# Minibinder design against 3-hydroxyacyl-ACP dehydratase

The target was 3-hydroxyacyl-ACP dehydratase from an unclassified Flavihumibacter.

Target sequence: MTLLINEQLETILPQRTPFVMIDALVADDPVQTETAFTILPENILIRDGKATPALLIENIAQTAAAGAGYKALQGNGPVLVGFIGAIKNLEIHALPEAGTRLKTITRQVNTVFNVSIVEGYVYQNDQLLASCEMKIFLQEPQS

Starting binder sequence: MKYEVEVTVSDDDRATARDSNISPAGKPVYAAYREDDGDKLRLTHVFEVDGKIKRLEIDIKKQ

Predicted starting complex, target first:
């Protein structure tokens, strides 16, 4: 059963239309998060009918952020704001066309101070399209 | 295909209207997208930390 869909994701993510690159939080546990995303033809990160590498990177980053946001929501902890600090070993085997529904998994590898290190994997029909390691800086929203 | 990715963080001027393609609702944002020349792609996040607007640029290039 999907945990959050569409506008419900606004409760755990700061991104808004047109910069949202996930449309469902499918599963989340302490070390792994899964999302789904249908790439619409009007998506701002498409070029020539295909996703750009930026779409895939953002999809991975938003998956990791959704997992962290969901955990905070469930644990009544502070919601953290994360941003991409580094990306390593980005490998893309294919750029998917508009209309594709992506499945994305992030796995938390480590946390050092306020930096979360995750592995990201993007799939289409169980075929791996892209992978990378991503460092995400986490900050409490101060007021 | 392997890609080279460079991440840069800088201060941002709210007067740069193109970055406001993100949510304008007084909450700071957000991913923004920009493509420079066809073989290099830039993803830009604009966000607020400690009352200041920051700009994160992620440059993506094929190796």
């Amino acid at each position: 059963m999907t945990l959050l869909i569409n506008e419900q994701l606004e409760t755990i993510l700061p991104q808004r239309t047109p910069f949202v690159m996930i449309d469902a939080l499918v599963a989340d546990d302490p070390v792994q998060t899964e999302t789904a995303f249908t790439i619409l033809p009007e998506n701002i990160l498409i070029r020539d009918g295909k996703a750009t590498p930026a779409l895939l990177i953002e999809n991975i980053a938003q998956t990791a952020a959704a997992g962290a946001g969901y955990k905070a929501l469930q644990g009544n902890g502070p919601v953290l704001v994360g941003f991409i600090g580094a990306i390593k070993n980005l490998e893309i085997h294919a750029l998917p066309e508009a209309g594709t529904r992506l499945k994305t998994i992030t796995r938390q590898v480590n946390t050092v101070f306020n930096v979360s290190i995750v592995e990201g994997y993007v799939y289409q029909n169980d075929q791996l399209l892209a992978s990378c390691e991503m460092k995400i800086f986490l900050q409490e929203p101060q007021s | 295909m392997k890609y080279e990715v460079e991440v840069t963080v800088s201060d941002d001027d709210r007067a740069t209207a193109r970055d406001s393609n993100i949510s304008p609702a007084g909450k700071p944002v957000y991913a923004a997208y920009r493509e420079d020349d066809g073989d290099k792609l830039r993803l830009t996040h604009v966000f607020e930390v400690d009352g200041k607007i920051k700009r994160l640029e992620i440059d993506i290039k094929k190796q």

All structures and binding effects here were model predictions, and experiments might show something different.

## Round 1: I22L

In predicted binding, I22L left the binder on par with the running best, the starting design. With either isomer at this loop position, the binder had no reliable placement on the target. The replacement was dropped.

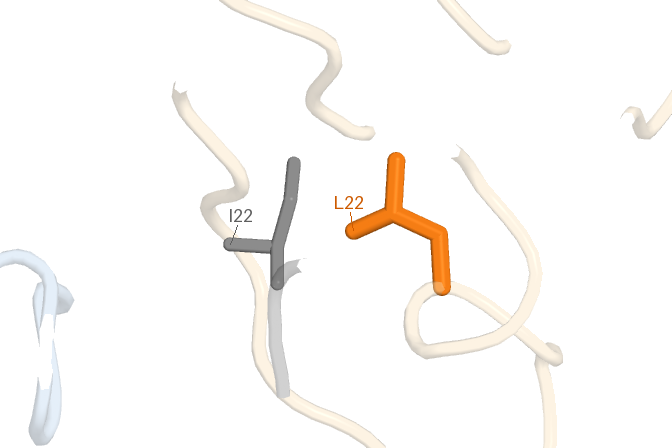
I22L, with the old binder overlaid on the new pose, the old side chain gray and the new orange; target residues, blue in the close-ups, are too distant to appear. Throughout, dashed lines are the polar contacts of just the one model drawn; the description keeps to bonds found in a majority of the models.

## Round 2: I22P

The binder bearing I22P was predicted to perform like the running best. Proline restricts a loop's backbone, but here it made no consistent contact with the target, and it was not kept.

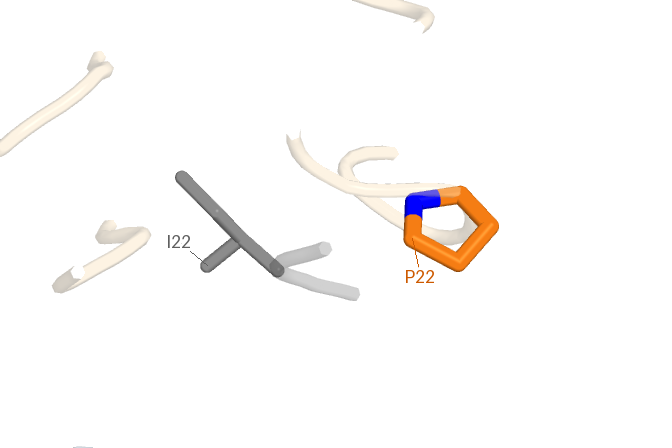
I22P, with the old binder overlaid on the new pose and no target residue near enough to draw.

## Round 3: R34L

With R34L, predicted binding improved greatly over the running best. The binder had lacked a credible pose, but now L34, on its second strand, packed against target L45, R47 and T52 and hydrogen-bonded to R47 through its backbone. Leucine probably supplied a nonpolar surface while removing a positive charge that target R47 would repel. This design became the running best.

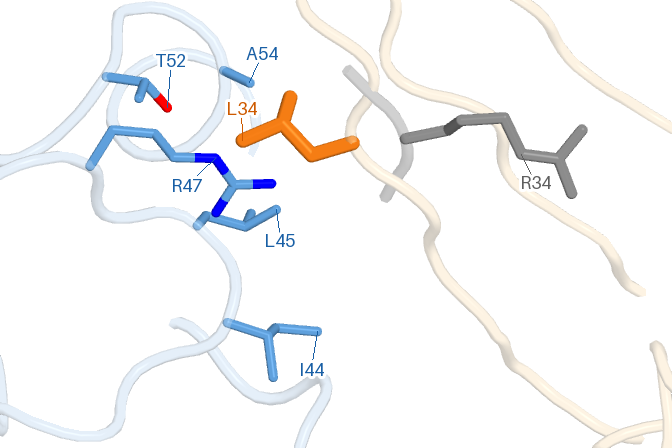
R34L beside target I44, L45, R47, T52 and A54.

## Round 4: K2F and L34V

Together, K2F and L34V made the binder inferior to the running best in predicted binding. Binder F2 lay against target E91, as the lysine had. The shorter V34 kept target L45 but lost R47 and T52. Reduced reach was a plausible cause, though K2F could have contributed, and both were dropped.

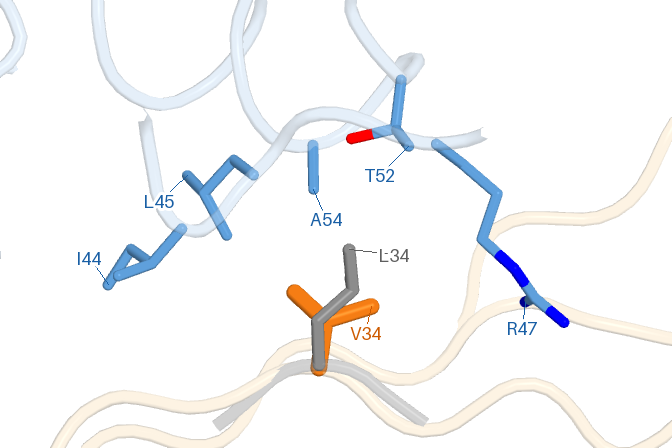
L34V beside target L45, R47 and T52.

## Round 5: L34Y

The binder bearing L34Y was predicted to underperform the running best. Tyrosine retained target L45 and T52 and reached A54, but lost both the packing and the backbone hydrogen bond with R47. The rigid ring apparently fitted this patch less well than leucine, which stayed.

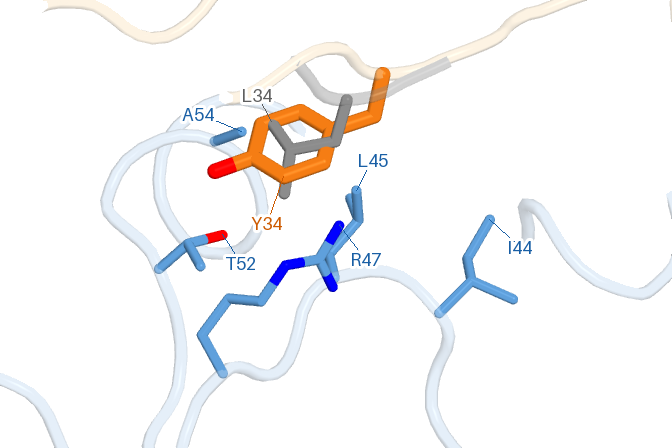
L34Y beside target L45, R47, T52 and A54.

## Round 6: V5M and L34V

With V5M and L34V, computed binding deteriorated sharply from the running best. Binder V5, on the first strand, had packed against target I87 and L90, and L34 against L45, R47 and T52. Now no dependable pose remained. L34V had appeared in round 4 without this collapse, which cast suspicion on V5M. Neither was kept.

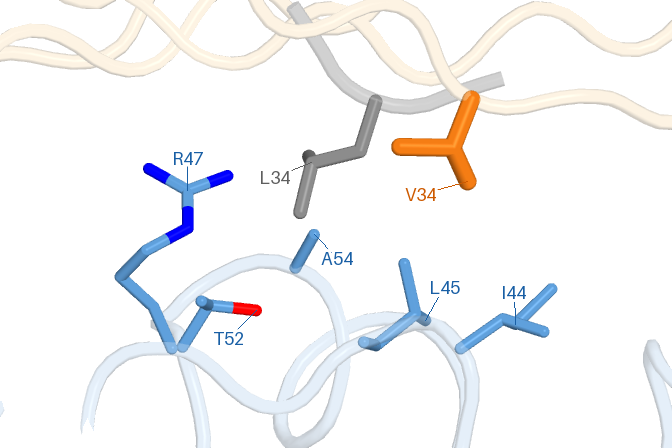
L34V with target L45, R47 and T52.

## Round 7: V5F

V5F made the binder far inferior to the running best in predicted binding. This replacement alone was enough to leave the pose uncertain. The site at target I87 and L90 seemed to suit a compact, strand-favoring valine, with too little room for phenylalanine or perhaps methionine. V5 was retained.

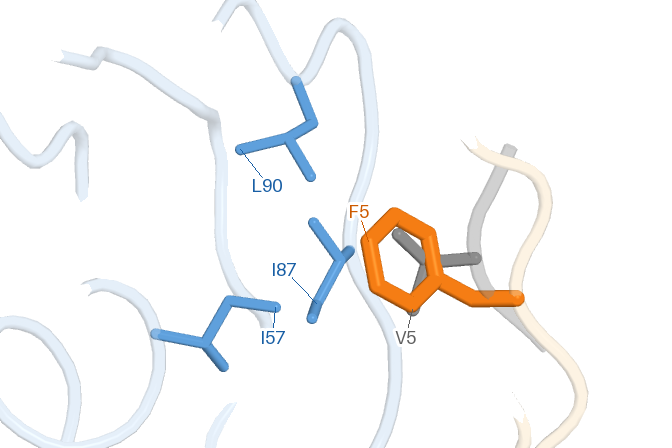
V5F with target I57, I87 and L90.

## Round 8: K2A and L41F

The binder bearing K2A and L41F was expected to perform like the running best. Binder A2 gave up target E91 and only grazed L90, while F41, on the third strand, covered target T52 and P53 as leucine had. Binder L43 also lost target E58. Both positions seemed tolerant, unless their effects canceled, and neither replacement was adopted.

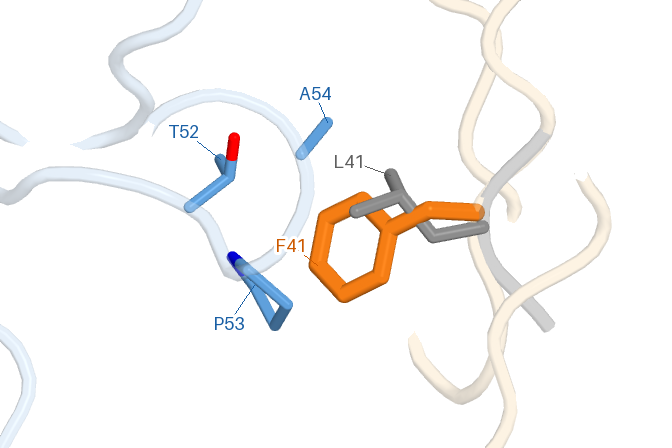
L41F beside target T52, P53 and A54.

## Round 9: V5M and V9Y

With V5M and V9Y, modelled binding fell far below the running best. These first-strand valines had rested on target I87 and L90 (binder V5) and F83 (binder V9), and enlarging both left no trustworthy pose. This matched the earlier sensitivity at position 5, although V9Y's share was unknown. Both were discarded.

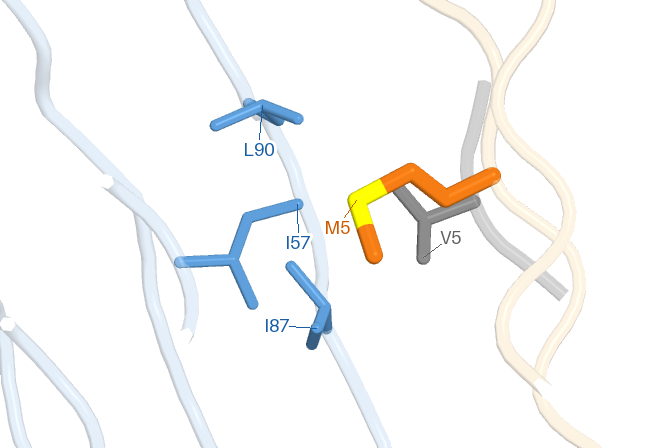
V5M with target I57, I87 and L90.

## Round 10: V7T and A32M

In predicted binding, V7T and A32M made the binder superior to the running best. Binder V7 had packed along target I84, G85 and A86. The similarly shaped T7 packed on G85 alone but hydrogen-bonded to its backbone, a natural partner for a hydroxyl. On the second strand, M32 kept alanine's contact with target F19 and extended to E58, which binder L43 stopped touching. Either replacement could have produced the gain, and both were carried forward.

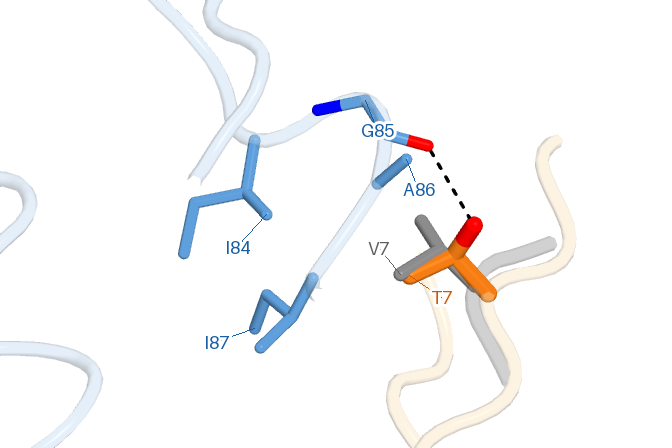
V7T beside target I84, G85, A86 and I87.

## Round 11: M1I and M32V

The binder bearing M1I and M32V was predicted to underperform the running best. Binder I1 preserved the backbone hydrogen bond with target I92, while V32 kept target F19 but no longer reached E58. Binder D50 gained a contact with target Q142. The shortening at position 32 was the likelier cause, though it was not isolated, and both methionines stayed.

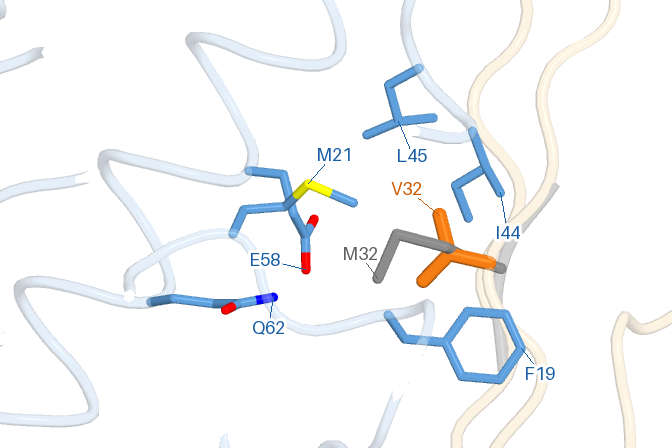
M32V beside target F19, L45 and E58.

## Round 12: Y3L

With Y3L, predicted binding deteriorated relative to the running best. Like tyrosine, leucine at this first-strand position packed on target P53, L90 and I92 and paired with the L90 backbone. The contacts therefore did not explain the loss, though a flat ring may have covered this nonpolar surface better. Y3 was kept.

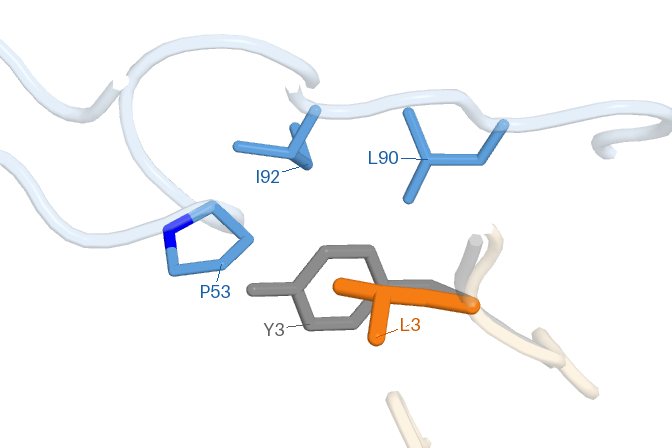
Y3L beside target P53, L90 and I92.

## Round 13: L34R and F47H

L34R and F47H left the binder far inferior to the running best in computed binding. The restored R34 touched target L45 and T52 and hydrogen-bonded to the I46 backbone, but put its positive charge near target R47 in place of leucine's contacts there. Binder H47, on the third strand, met target F83 as phenylalanine had, with a more polar ring.

A new salt bridge from binder D36 to target R47 and packing of binder L41 on target A54 did not compensate. Charge repulsion would agree with round 3, though F47H may have added to the loss. Both were rejected.

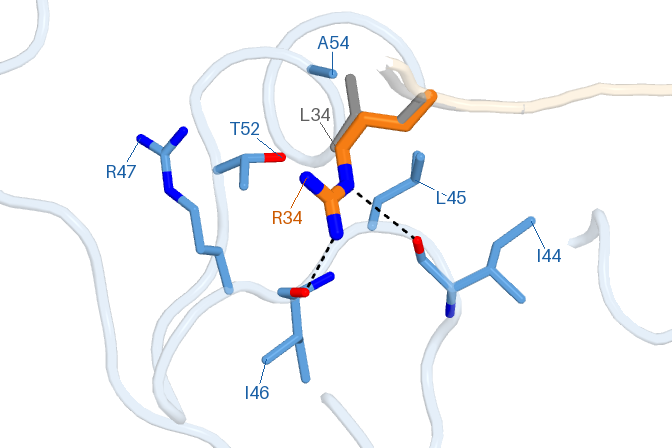
L34R beside target L45, I46, R47 and T52.

## Round 14: L56A

The binder bearing L56A was predicted to perform like the running best. Shortening this fourth-strand residue removed its packing on target I84, suggesting that the contact contributed little. The replacement was not adopted.

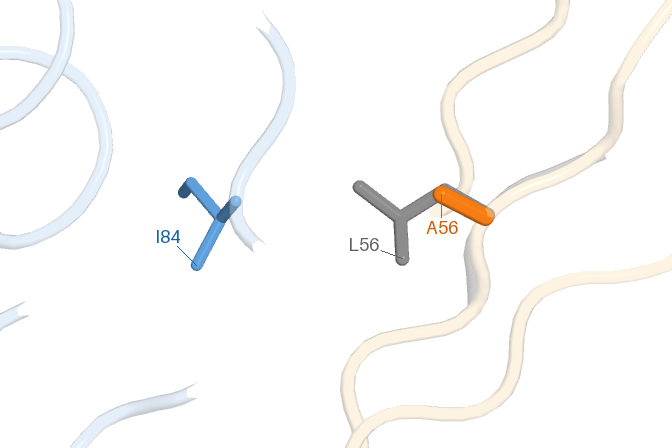
L56A beside target I84.

## Round 15: A25N and G51R

With A25N and G51R, modelled binding stayed about level with the running best. Binder loop position 25 had no lasting target contact before or after. In another loop, R51 lost glycine's backbone hydrogen bond to target Q142 and found no stable partner, while binder M32 picked up target L45. That bond appeared dispensable, and neither replacement was kept.

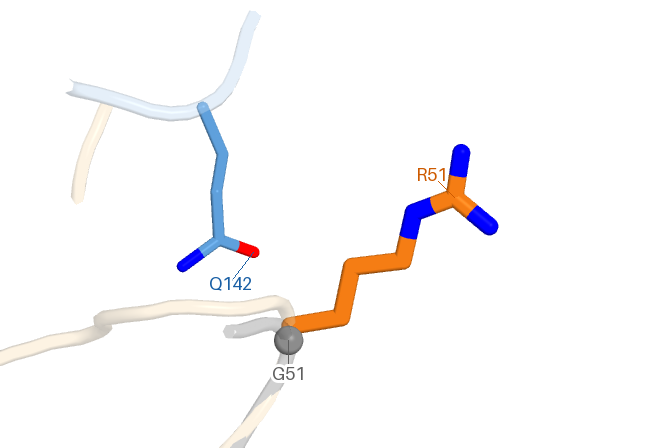
G51R near target Q142.

## Round 16: Y3W and M32F

In predicted binding, Y3W and M32F made the binder inferior to the running best. Binder W3 kept tyrosine's contacts with target P53, L90 and I92. Binder F32 added target M21, I44 and L45 to F19 and E58, while binder L43 lost target L45. Broader contact thus brought no net benefit, perhaps because one of the bulkier rings crowded its site. Both were dropped.

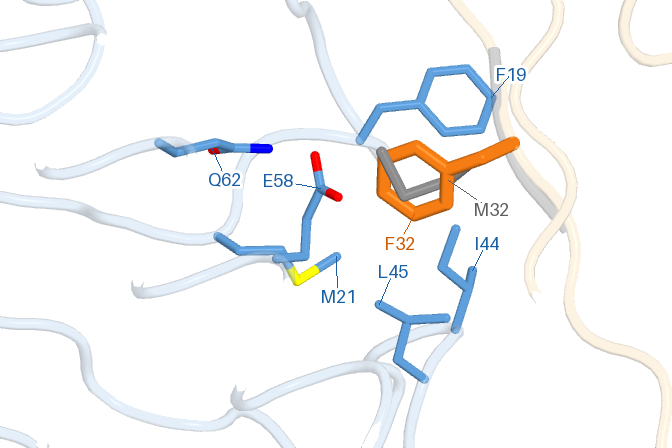
M32F beside target F19, M21, I44, L45 and E58.

## Round 17: P28H and H45Q

The binder bearing P28H and H45Q was predicted to outperform the running best. In the loop, P28 had packed on target P14, whereas H28 lay against target V81 and binder V29 took over P14. On the third strand, Q45 kept histidine's hydrogen bond to target E58, and binder M32 gained target I44.

Binder L34 lost its backbone bond to target R47, binder L41 lost target P53, and binder L43 lost target L45. A freer loop or a better-placed hydrogen bond donor might have outweighed these losses, but the replacements were not tested separately. Both were kept.

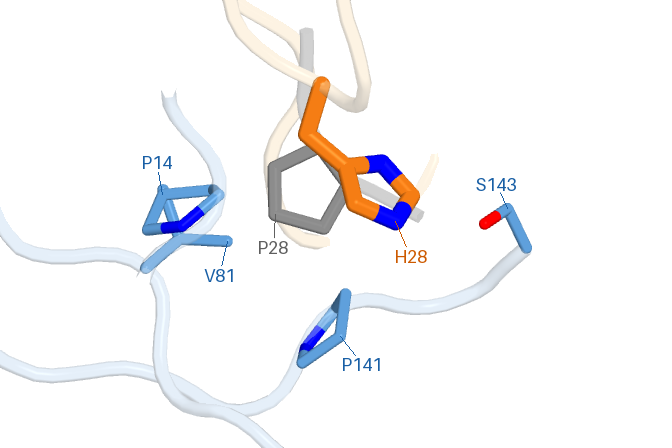
P28H with target P14 and V81.

## The final design

The round 17 design was the best overall, carrying V7T, P28H, A32M, R34L and H45Q. Its predicted binding was far better than that of the start, and its interface was modelled with confidence.

Final binder sequence: MKYEVETTVSDDDRATARDSNISPAGKHVYAMYLEDDGDKLRLTQVFEVDGKIKRLEIDIKKQ

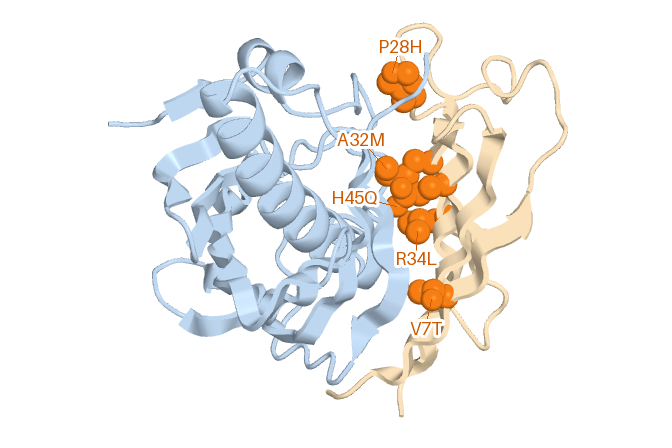
The final complex, with the target pale blue, the binder pale orange and side chains that differ from the start as orange spheres.

## What this target wanted from a binder

The predictions favored a largely nonpolar sheet face with closely fitted side chains. The clearest preferences were leucine at binder position 34, against target L45, R47 and T52; compact valine at 5, against target I87 and L90; and tyrosine at 3, over target P53, L90 and I92. Backbone hydrogen bonds from binder M1 and Y3 to target I92 and L90 secured that end of the first strand.

With support only from paired replacements, the predictions also favored a long, flexible methionine at 32 by target F19 and E58, threonine at 7 bonding to the target G85 backbone, glutamine at 45 bonding to target E58, and histidine at 28 by target V81. Binder V9 and F47 covered target F83, and binder I60 packed on target P53, A54 and I57, though none was tested alone.

The predictions argued against a positive charge at 34 beside target R47, an aromatic ring at 34, extra bulk at 5 and trading the tyrosine at 3 for leucine. Valine at 32 or 34 and larger rings at 3 and 32 were also disfavored, though only within pairs. Binder positions 2, 25, 41, 51 and 56 appeared tolerant of the replacements tried, and additional contacts did not by themselves mean better predicted binding.